# Designing a minibinder for a nitrogenase-associated protein

The target is a nitrogenase-associated protein from Pseudomonadota.

Target sequence: MAHVTFWGKPGCAGNARQIAVLRASGHVLDVRNLLAEAWTPARLRPFFGDTPVSAWFNQSSPRIKRGEVRPETMTEAEALAAMMADPLLIRRPLLESDKITMAGFDRDLVAAWIGLAGGPTSVGEGCPRADMPPCQPPPETEQERISD

Starting binder: DEDDERFLRWAEKALDLFIRIFRRKFRDDPEATEKFEREFRRFRRRIRRARRQRDRGDRREIRREFERMIEIMEANFGNQYPEMAERFRERLRR

Co-folded model of the target and the binder:
């Protein structure tokens, strides 16, 4: 059992499943809204560790897919400034337990770090598999046709 | 092969977690910090070399390095991470 602070996006199905798996594993969660958190560069930076700057970003972001934000060309300072201006660019979820911070939800790593119940699962970082709705704004007509 | 690639990707992430733990716990000991930072840089280079050269035979040596890191963690941090140490050992056996 660990005490975990979980920063996610309200309404994201992938984050909801990650929260459910963590609770089912016996952890006590403090669930926070990543978009409403009073981030500073100093608060945010530790979640990314020694990973390259491009790994700090939510790769599903339309702004990245359209080339408006290009993480591979950014310095650390530029990336943190962009994330302060637009928290939707931040890789989700952000996790903290016992003062140790992590970005993303790698099932094998989280299982080794704090423990997860059950065996292998489709629960991972970001949105779930194709038979589940993607993490996106909910236009009514698009919900009938496809999850993306 | 694909199992080895999956293991090496996990290993690089796992090393980053150990580095975060060690930095947090040794923040007031600059001699220990310099020593583990040097060792972790060497280990990261080994993992990255194995991934680039597709040298999947290095898996046993990478396991031994992680076991040594777990032993250092147990010796210096005592009972703070006993379940994590066992979970890492179990993952390394797969």
């Amino acid at each position: 059992m660990a005490h975990v602070t979980f920063w996610g996006k309200p309404g994201c199905a992938g984050n909801a499943r990650q929260i459910a798996v963590l609770r089912a594993s016996g952890h006590v969660l403090d669930v926070r809204n990543l978009l409403a958190e009073a981030w500073t560069p100093a608060r945010l930076r530790p979640f990314f560790g020694d990973t390259p700057v491009s790994a700090w970003f939510n790769q599903s972001s339309p702004r990245i897919k359209r080339g408006e934000v290009r993480p591979e060309t950014m310095t650390e300072a530029e990336a943190l400034a962009a994330m302060m201006a637009d928290p939707l660019l931040i890789r989700r979820p952000l996790l903290e337990s016992d003062k140790i911070t992590m970005a993303g939800f790698d099932r094998d790593l989280v299982a080794a770090w704090i423990g997860l119940a059950g065996g292998p699962t489709s629960v991972g970082e970001g949105c779930p598999r194709a038979d589940m709705p993607p993490c996106q704004p909910p236009p009514e007509t698009e919900q009938e046709r496809i999850s993306d | 092969d694909e199992d080895d690639e999956r293991f090496l990707r996990w290993a690089e992430k796992a090393l980053d977690l150990f580095i975060r733990i060690f930095r947090r716990k040794f923040r007031d000991d600059p001699e220990a910090t310099e020593k583990f930072e040097r060792e972790f840089r060497r280990f990261r280079r080994r993992i990255r070399r194995a991934r680039r050269q597709r040298d999947r035979g290095d898996r046993r040596e990478i396991r031994r390095e992680f076991e040594r890191m777990i032993e250092i963690m147990e010796a210096n941090f005592g009972n703070q991470y006993p379940e994590m140490a066992e979970r890492f050992r179990e993952r390394l056996r797969r």

Every structure and binding outcome described here is computed rather than measured.

## The D50 loop and the target helix

The first design, R44H+F88L, replaces binder R44, which forms a salt bridge with target D50, and F88, which rests against target A112. It is predicted to be deleterious, so the starting binder remains the working design. L88 still reaches A112, but H44 has no lasting contact, and binder R23 also loses D50. Weaker charge pairing or the smaller side chain at 88 could be responsible.

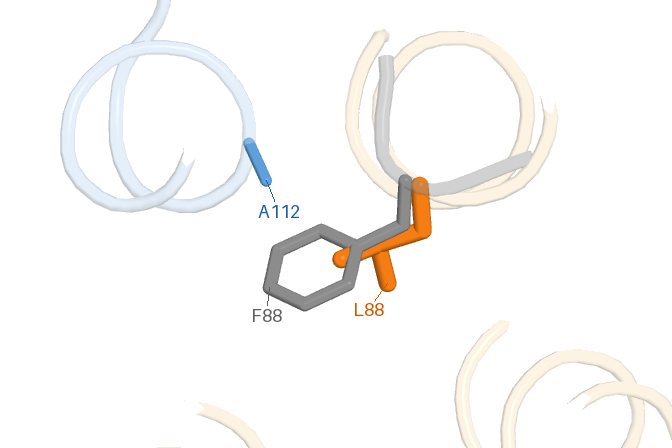
F88L near target A112, with the old binder superimposed on the new pose, the old side chain gray, the new one orange and target residues blue. Each close-up shows one of several predicted models, with close polar atoms joined by dashes; the text follows the consensus of the predictions, so the two can differ.

In D16L+I47V, binder D16 starts out hydrogen-bonded to the backbone of target D50, close to its negative charge, while I47 makes no regular target contact. The pair is predicted to be beneficial and becomes the working design. L16 brushes target D50 and T51, V47 stays off the interface, and binder K25 gains a salt bridge and backbone hydrogen bond with target D98. Relief of acid-to-acid repulsion is a likely reason, though neither swap is tested alone.

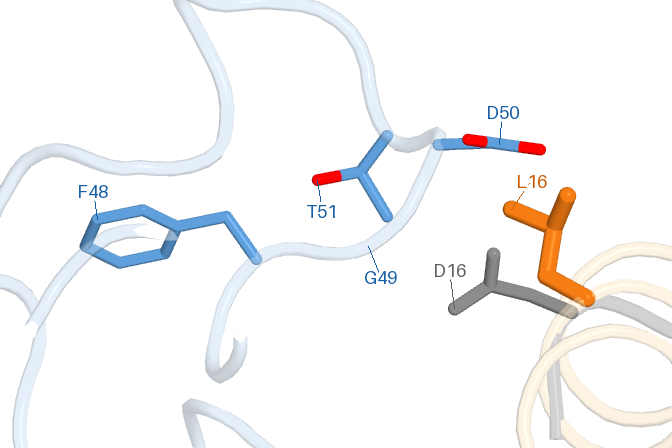
D16L beside target F48, G49, D50 and T51.

## The hydrophobic patch around W113

Binder L17 nestles against target M102, L109 and W113, and Y81 lies against target D98 and hydrogen-bonds to it. Changing both, as L17W+Y81H, is predicted to be strongly deleterious. W17 keeps its neighbors and adds target I100, H81 touches D98 and I100 without the hydrogen bond, and binder R24 loses target K99 and I100. The bulky tryptophan may displace nearby packing.

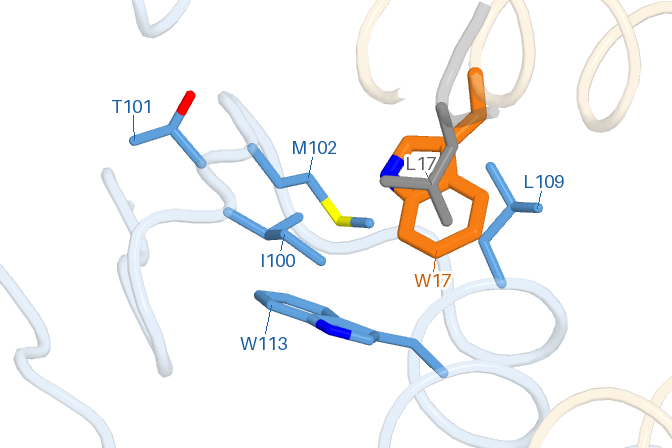
L17W among target I100, T101, M102, L109 and W113.

R6A+L17V shortens the same leucine and replaces R6, which has no lasting target contact. A strongly deleterious effect is predicted. The binder shifts, and V17 meets target L109, A112 and W113 but not M102. Since A6 makes no contact either, a poorer fit at 17 is the likelier cause.

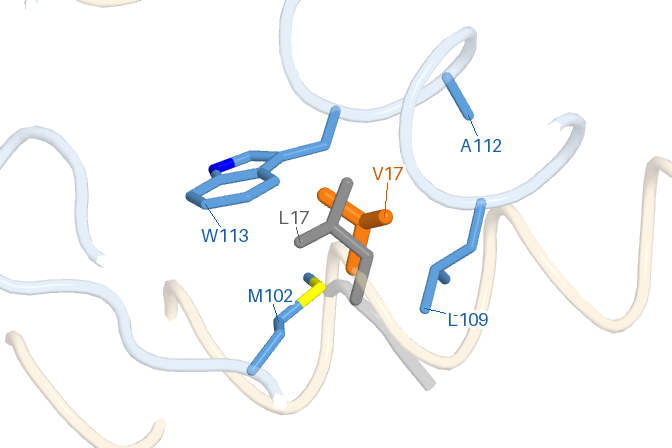
L17V with target M102, L109, A112 and W113, the old binder superimposed on the new pose.

## The I100 strand and its neighbors

R20N+R24E replaces two binder arginines: R20 hydrogen-bonds to the backbone of target T101, and R24 lies along target K99 and I100, near the lysine's positive charge. This combination is predicted to be beneficial and is carried forward as the working design. N20 preserves the hydrogen bond and E24 the packing. Removing the repulsion with K99 plausibly helps, although N20 may contribute too.

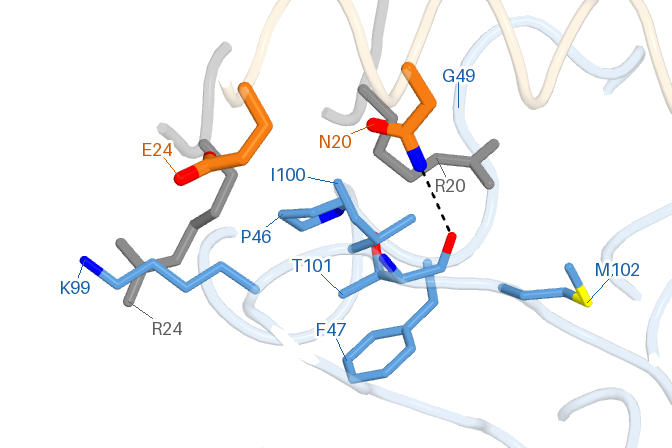
R20N and R24E near target K99, I100, T101 and M102.

L16D+E24H restores aspartate where L16 contacts target D50 and T51, and replaces the glutamate against target K99 and I100. The prediction is deleterious. D16 only grazes its loop, H24 keeps both neighbors, and binder K25 loses its hydrogen bond to the D98 backbone. Returning an acid beside D50 and removing one beside K99 may both worsen the charge match.

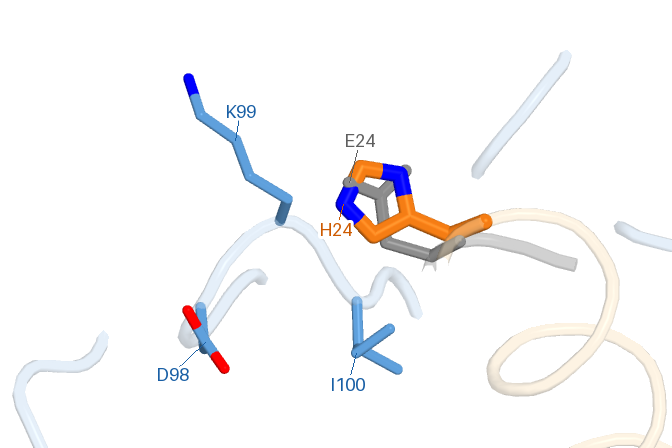
E24H beside target D98, K99 and I100.

L17M+R23I alters the leucine against target M102, L109 and W113, along with the arginine paired with target D50. Together the swaps are predicted to be strongly deleterious. M17 misses M102 and I23 has no regular contact, although binder R44 picks up D50. Looser hydrophobic packing and the loss of R23's salt bridge could each matter.

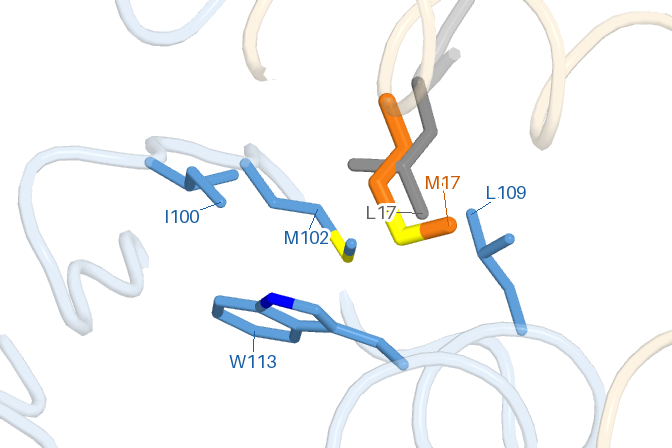
L17M among target I100, M102, L109 and W113.

Binder N20 bonds to the target T101 backbone, and E24 sits against K99 and I100. Swapping them in N20L+E24Y is predicted to be strongly deleterious. L20 skims I100 and T101, while Y24 keeps the existing packing. Leucine's side chain cannot hydrogen-bond and tyrosine lacks the negative charge, so both may suit this strand less well.

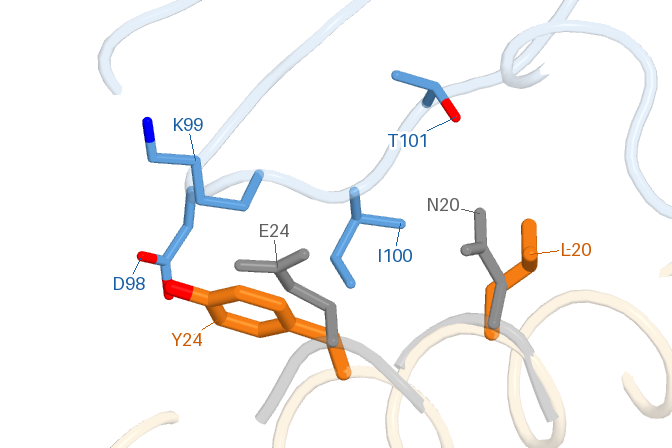
E24Y and N20L beside target D98, K99, I100 and T101.

R9F+K25Q replaces R9, which has no persistent contact, and K25, which holds target D98 by a salt bridge and a backbone hydrogen bond. This design is predicted to be deleterious. F9 finds no partner, and Q25 only lightly contacts target D98 and I100. Losing the lysine's two interactions is the simplest explanation.

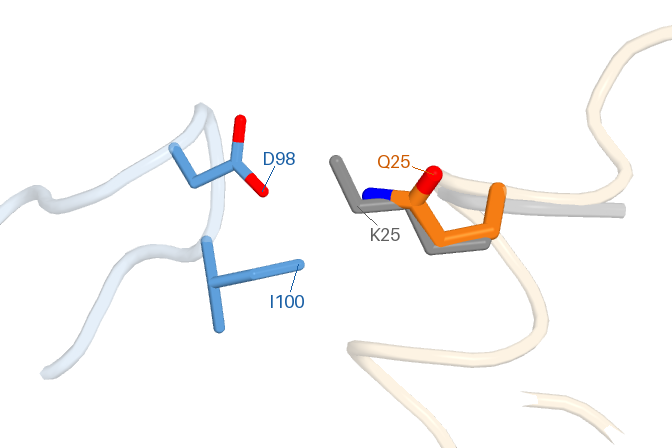
K25Q near target D98 and I100.

## The end of the target helix

E24F+R87L changes the glutamate beside target K99 and I100, plus an arginine that hydrogen-bonds to the backbones of target A111, A112 and W113 and lies against A112, I114 and G115. The predicted effect is strongly deleterious. The binder moves, with F24 retaining its neighbors and L87 touching only target A112 and P120. Arginine suits the free carbonyls at a helix end, which leucine cannot bond, but F24 may share the responsibility.

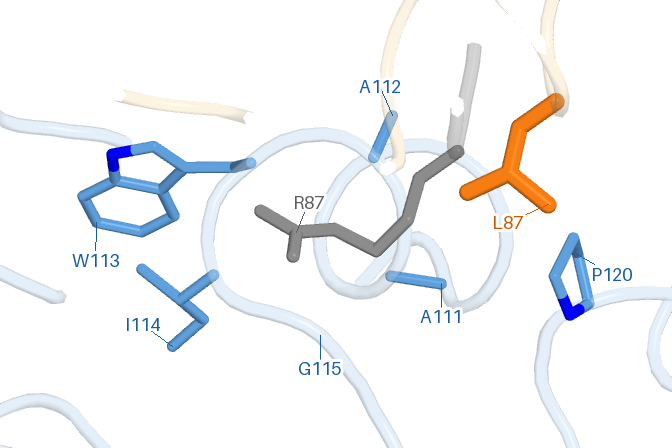
R87L near target A111, A112, W113, I114, G115 and P120.

Binder L17 contacts target M102, L109 and W113, while F88 covers L109 and A112. Their joint replacement, L17A+F88Y, is predicted to be strongly deleterious. The binder can no longer be placed reliably, so its contacts cannot be interpreted. Alanine may leave a hydrophobic gap, and tyrosine may bring a hydroxyl into nonpolar surroundings.

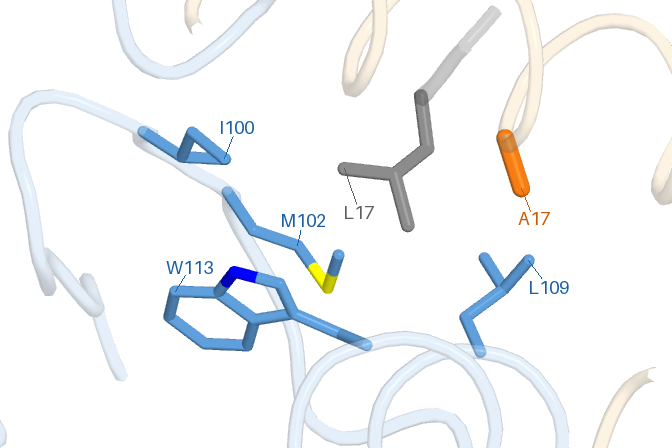
L17A with target I100, M102, L109 and W113.

## The interface edges

R6H+R9K changes two binder arginines that make no consistent target contact. It is predicted to be neutral, and the working design stays as it is. Neither replacement gains a partner, which suggests these positions contribute little.

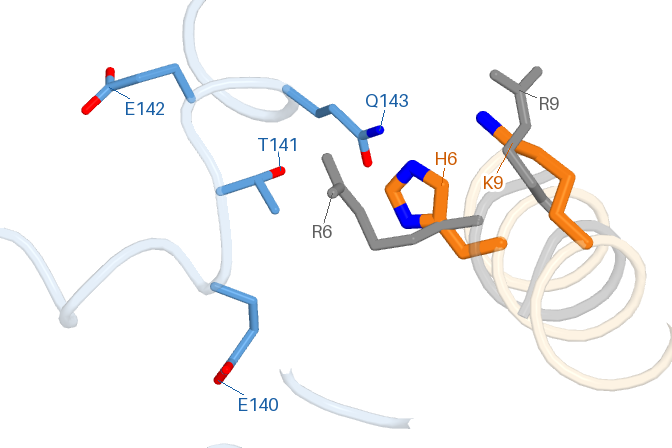
R9K and R6H with target E140, T141, E142 and Q143.

E24F+R41G replaces the glutamate along target K99 and I100 and an arginine paired with target D50. The prediction is strongly deleterious. F24 keeps its neighbors and G41 loses D50; elsewhere, binder L17 loses target L109 and K25 its backbone bond to D98. The ring may disturb the fit along the strand, while glycine could destabilize its own helix.

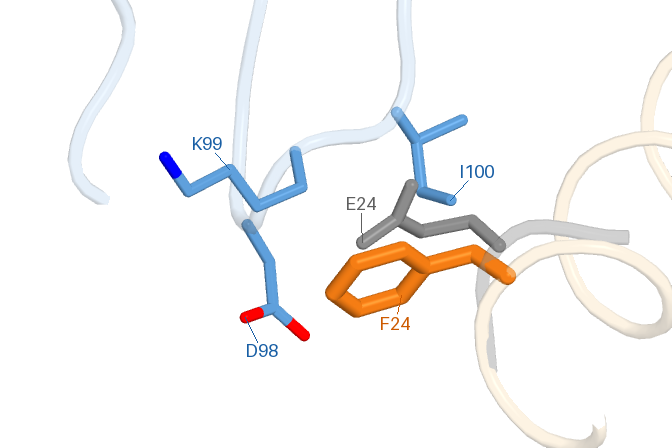
E24F beside target D98, K99 and I100.

In R41Y+E90D, the arginine bridging to target D50 changes along with E90, which has no regular target contact. A neutral effect is predicted, and the swaps are not kept. D90 remains off the interface, while Y41 leans against D50 and hydrogen-bonds to it, perhaps compensating for the salt bridge.

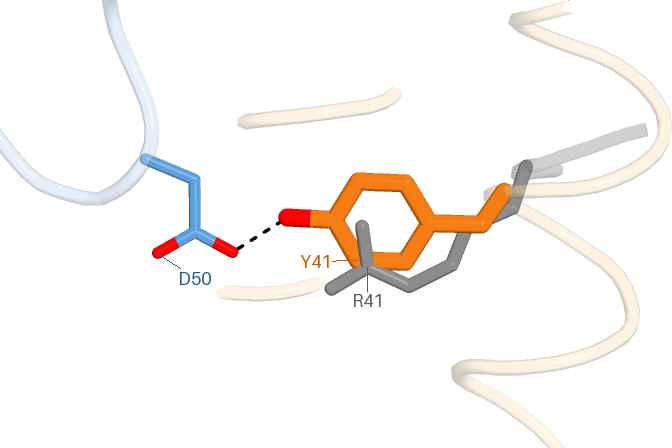
R41Y beside target D50.

R9K+R41L pairs a swap at the unengaged R9 with another replacement of the arginine bridging to target D50. It is predicted to be neutral and is not adopted. K9 has no lasting contact and L41 merely grazes D50. This salt bridge therefore seems dispensable, pointing to F24 or glycine's flexibility as the problem in E24F+R41G.

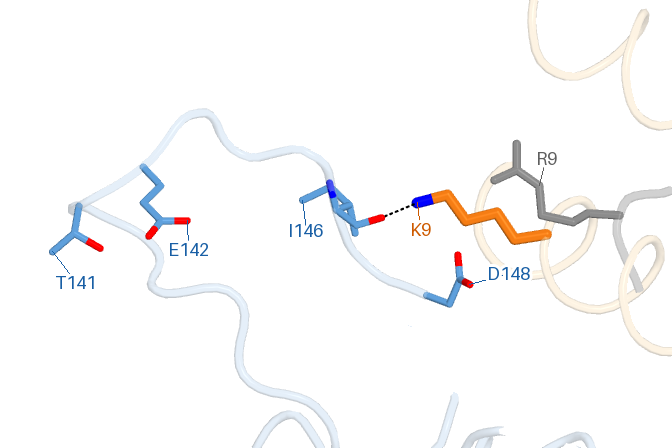
R9K with target T141, E142, I146 and D148.

## The whole interface

The best design carries D16L+I47V+R20N+R24E. It is predicted to be a large improvement on the start, with a confidently modelled interface.

Final binder: DEDDERFLRWAEKALLLFINIFREKFRDDPEATEKFEREFRRFRRRVRRARRQRDRGDRREIRREFERMIEIMEANFGNQYPEMAERFRERLRR

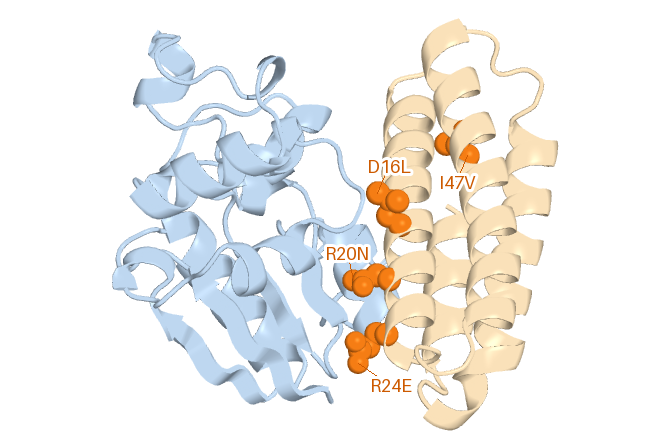
The final complex, with the target pale blue, the binder pale orange and side chains that differ from the start as orange spheres.

Because every design changes two residues, individual preferences are inferences. The predictions favor a hydrophobic center, with binder L17 against target M102, L109 and W113, and F88 against L109 and A112. Every design replacing either is predicted to be deleterious. Binder W10 and I21 extend the packing to target L109 and I100, though neither is varied.

Around that center, the predictions favor a nonpolar residue at binder 16 beside target D50, a hydrogen-bonding side chain at 20 for the T101 backbone, glutamate at 24 beside K99, lysine at 25 for D98, and arginine at 87 for the helix end. Binder R23 and Y81 are also worth retaining for their bonds to target D50 and D98.

Binder positions 6, 9, 41 and 90 tolerate some swaps, with no predicted gain. The predictions argue against an acid at 16, arginine or aromatic rings at 24, resizing L17, and trading the polar contacts at 20 and 87 for hydrophobic ones.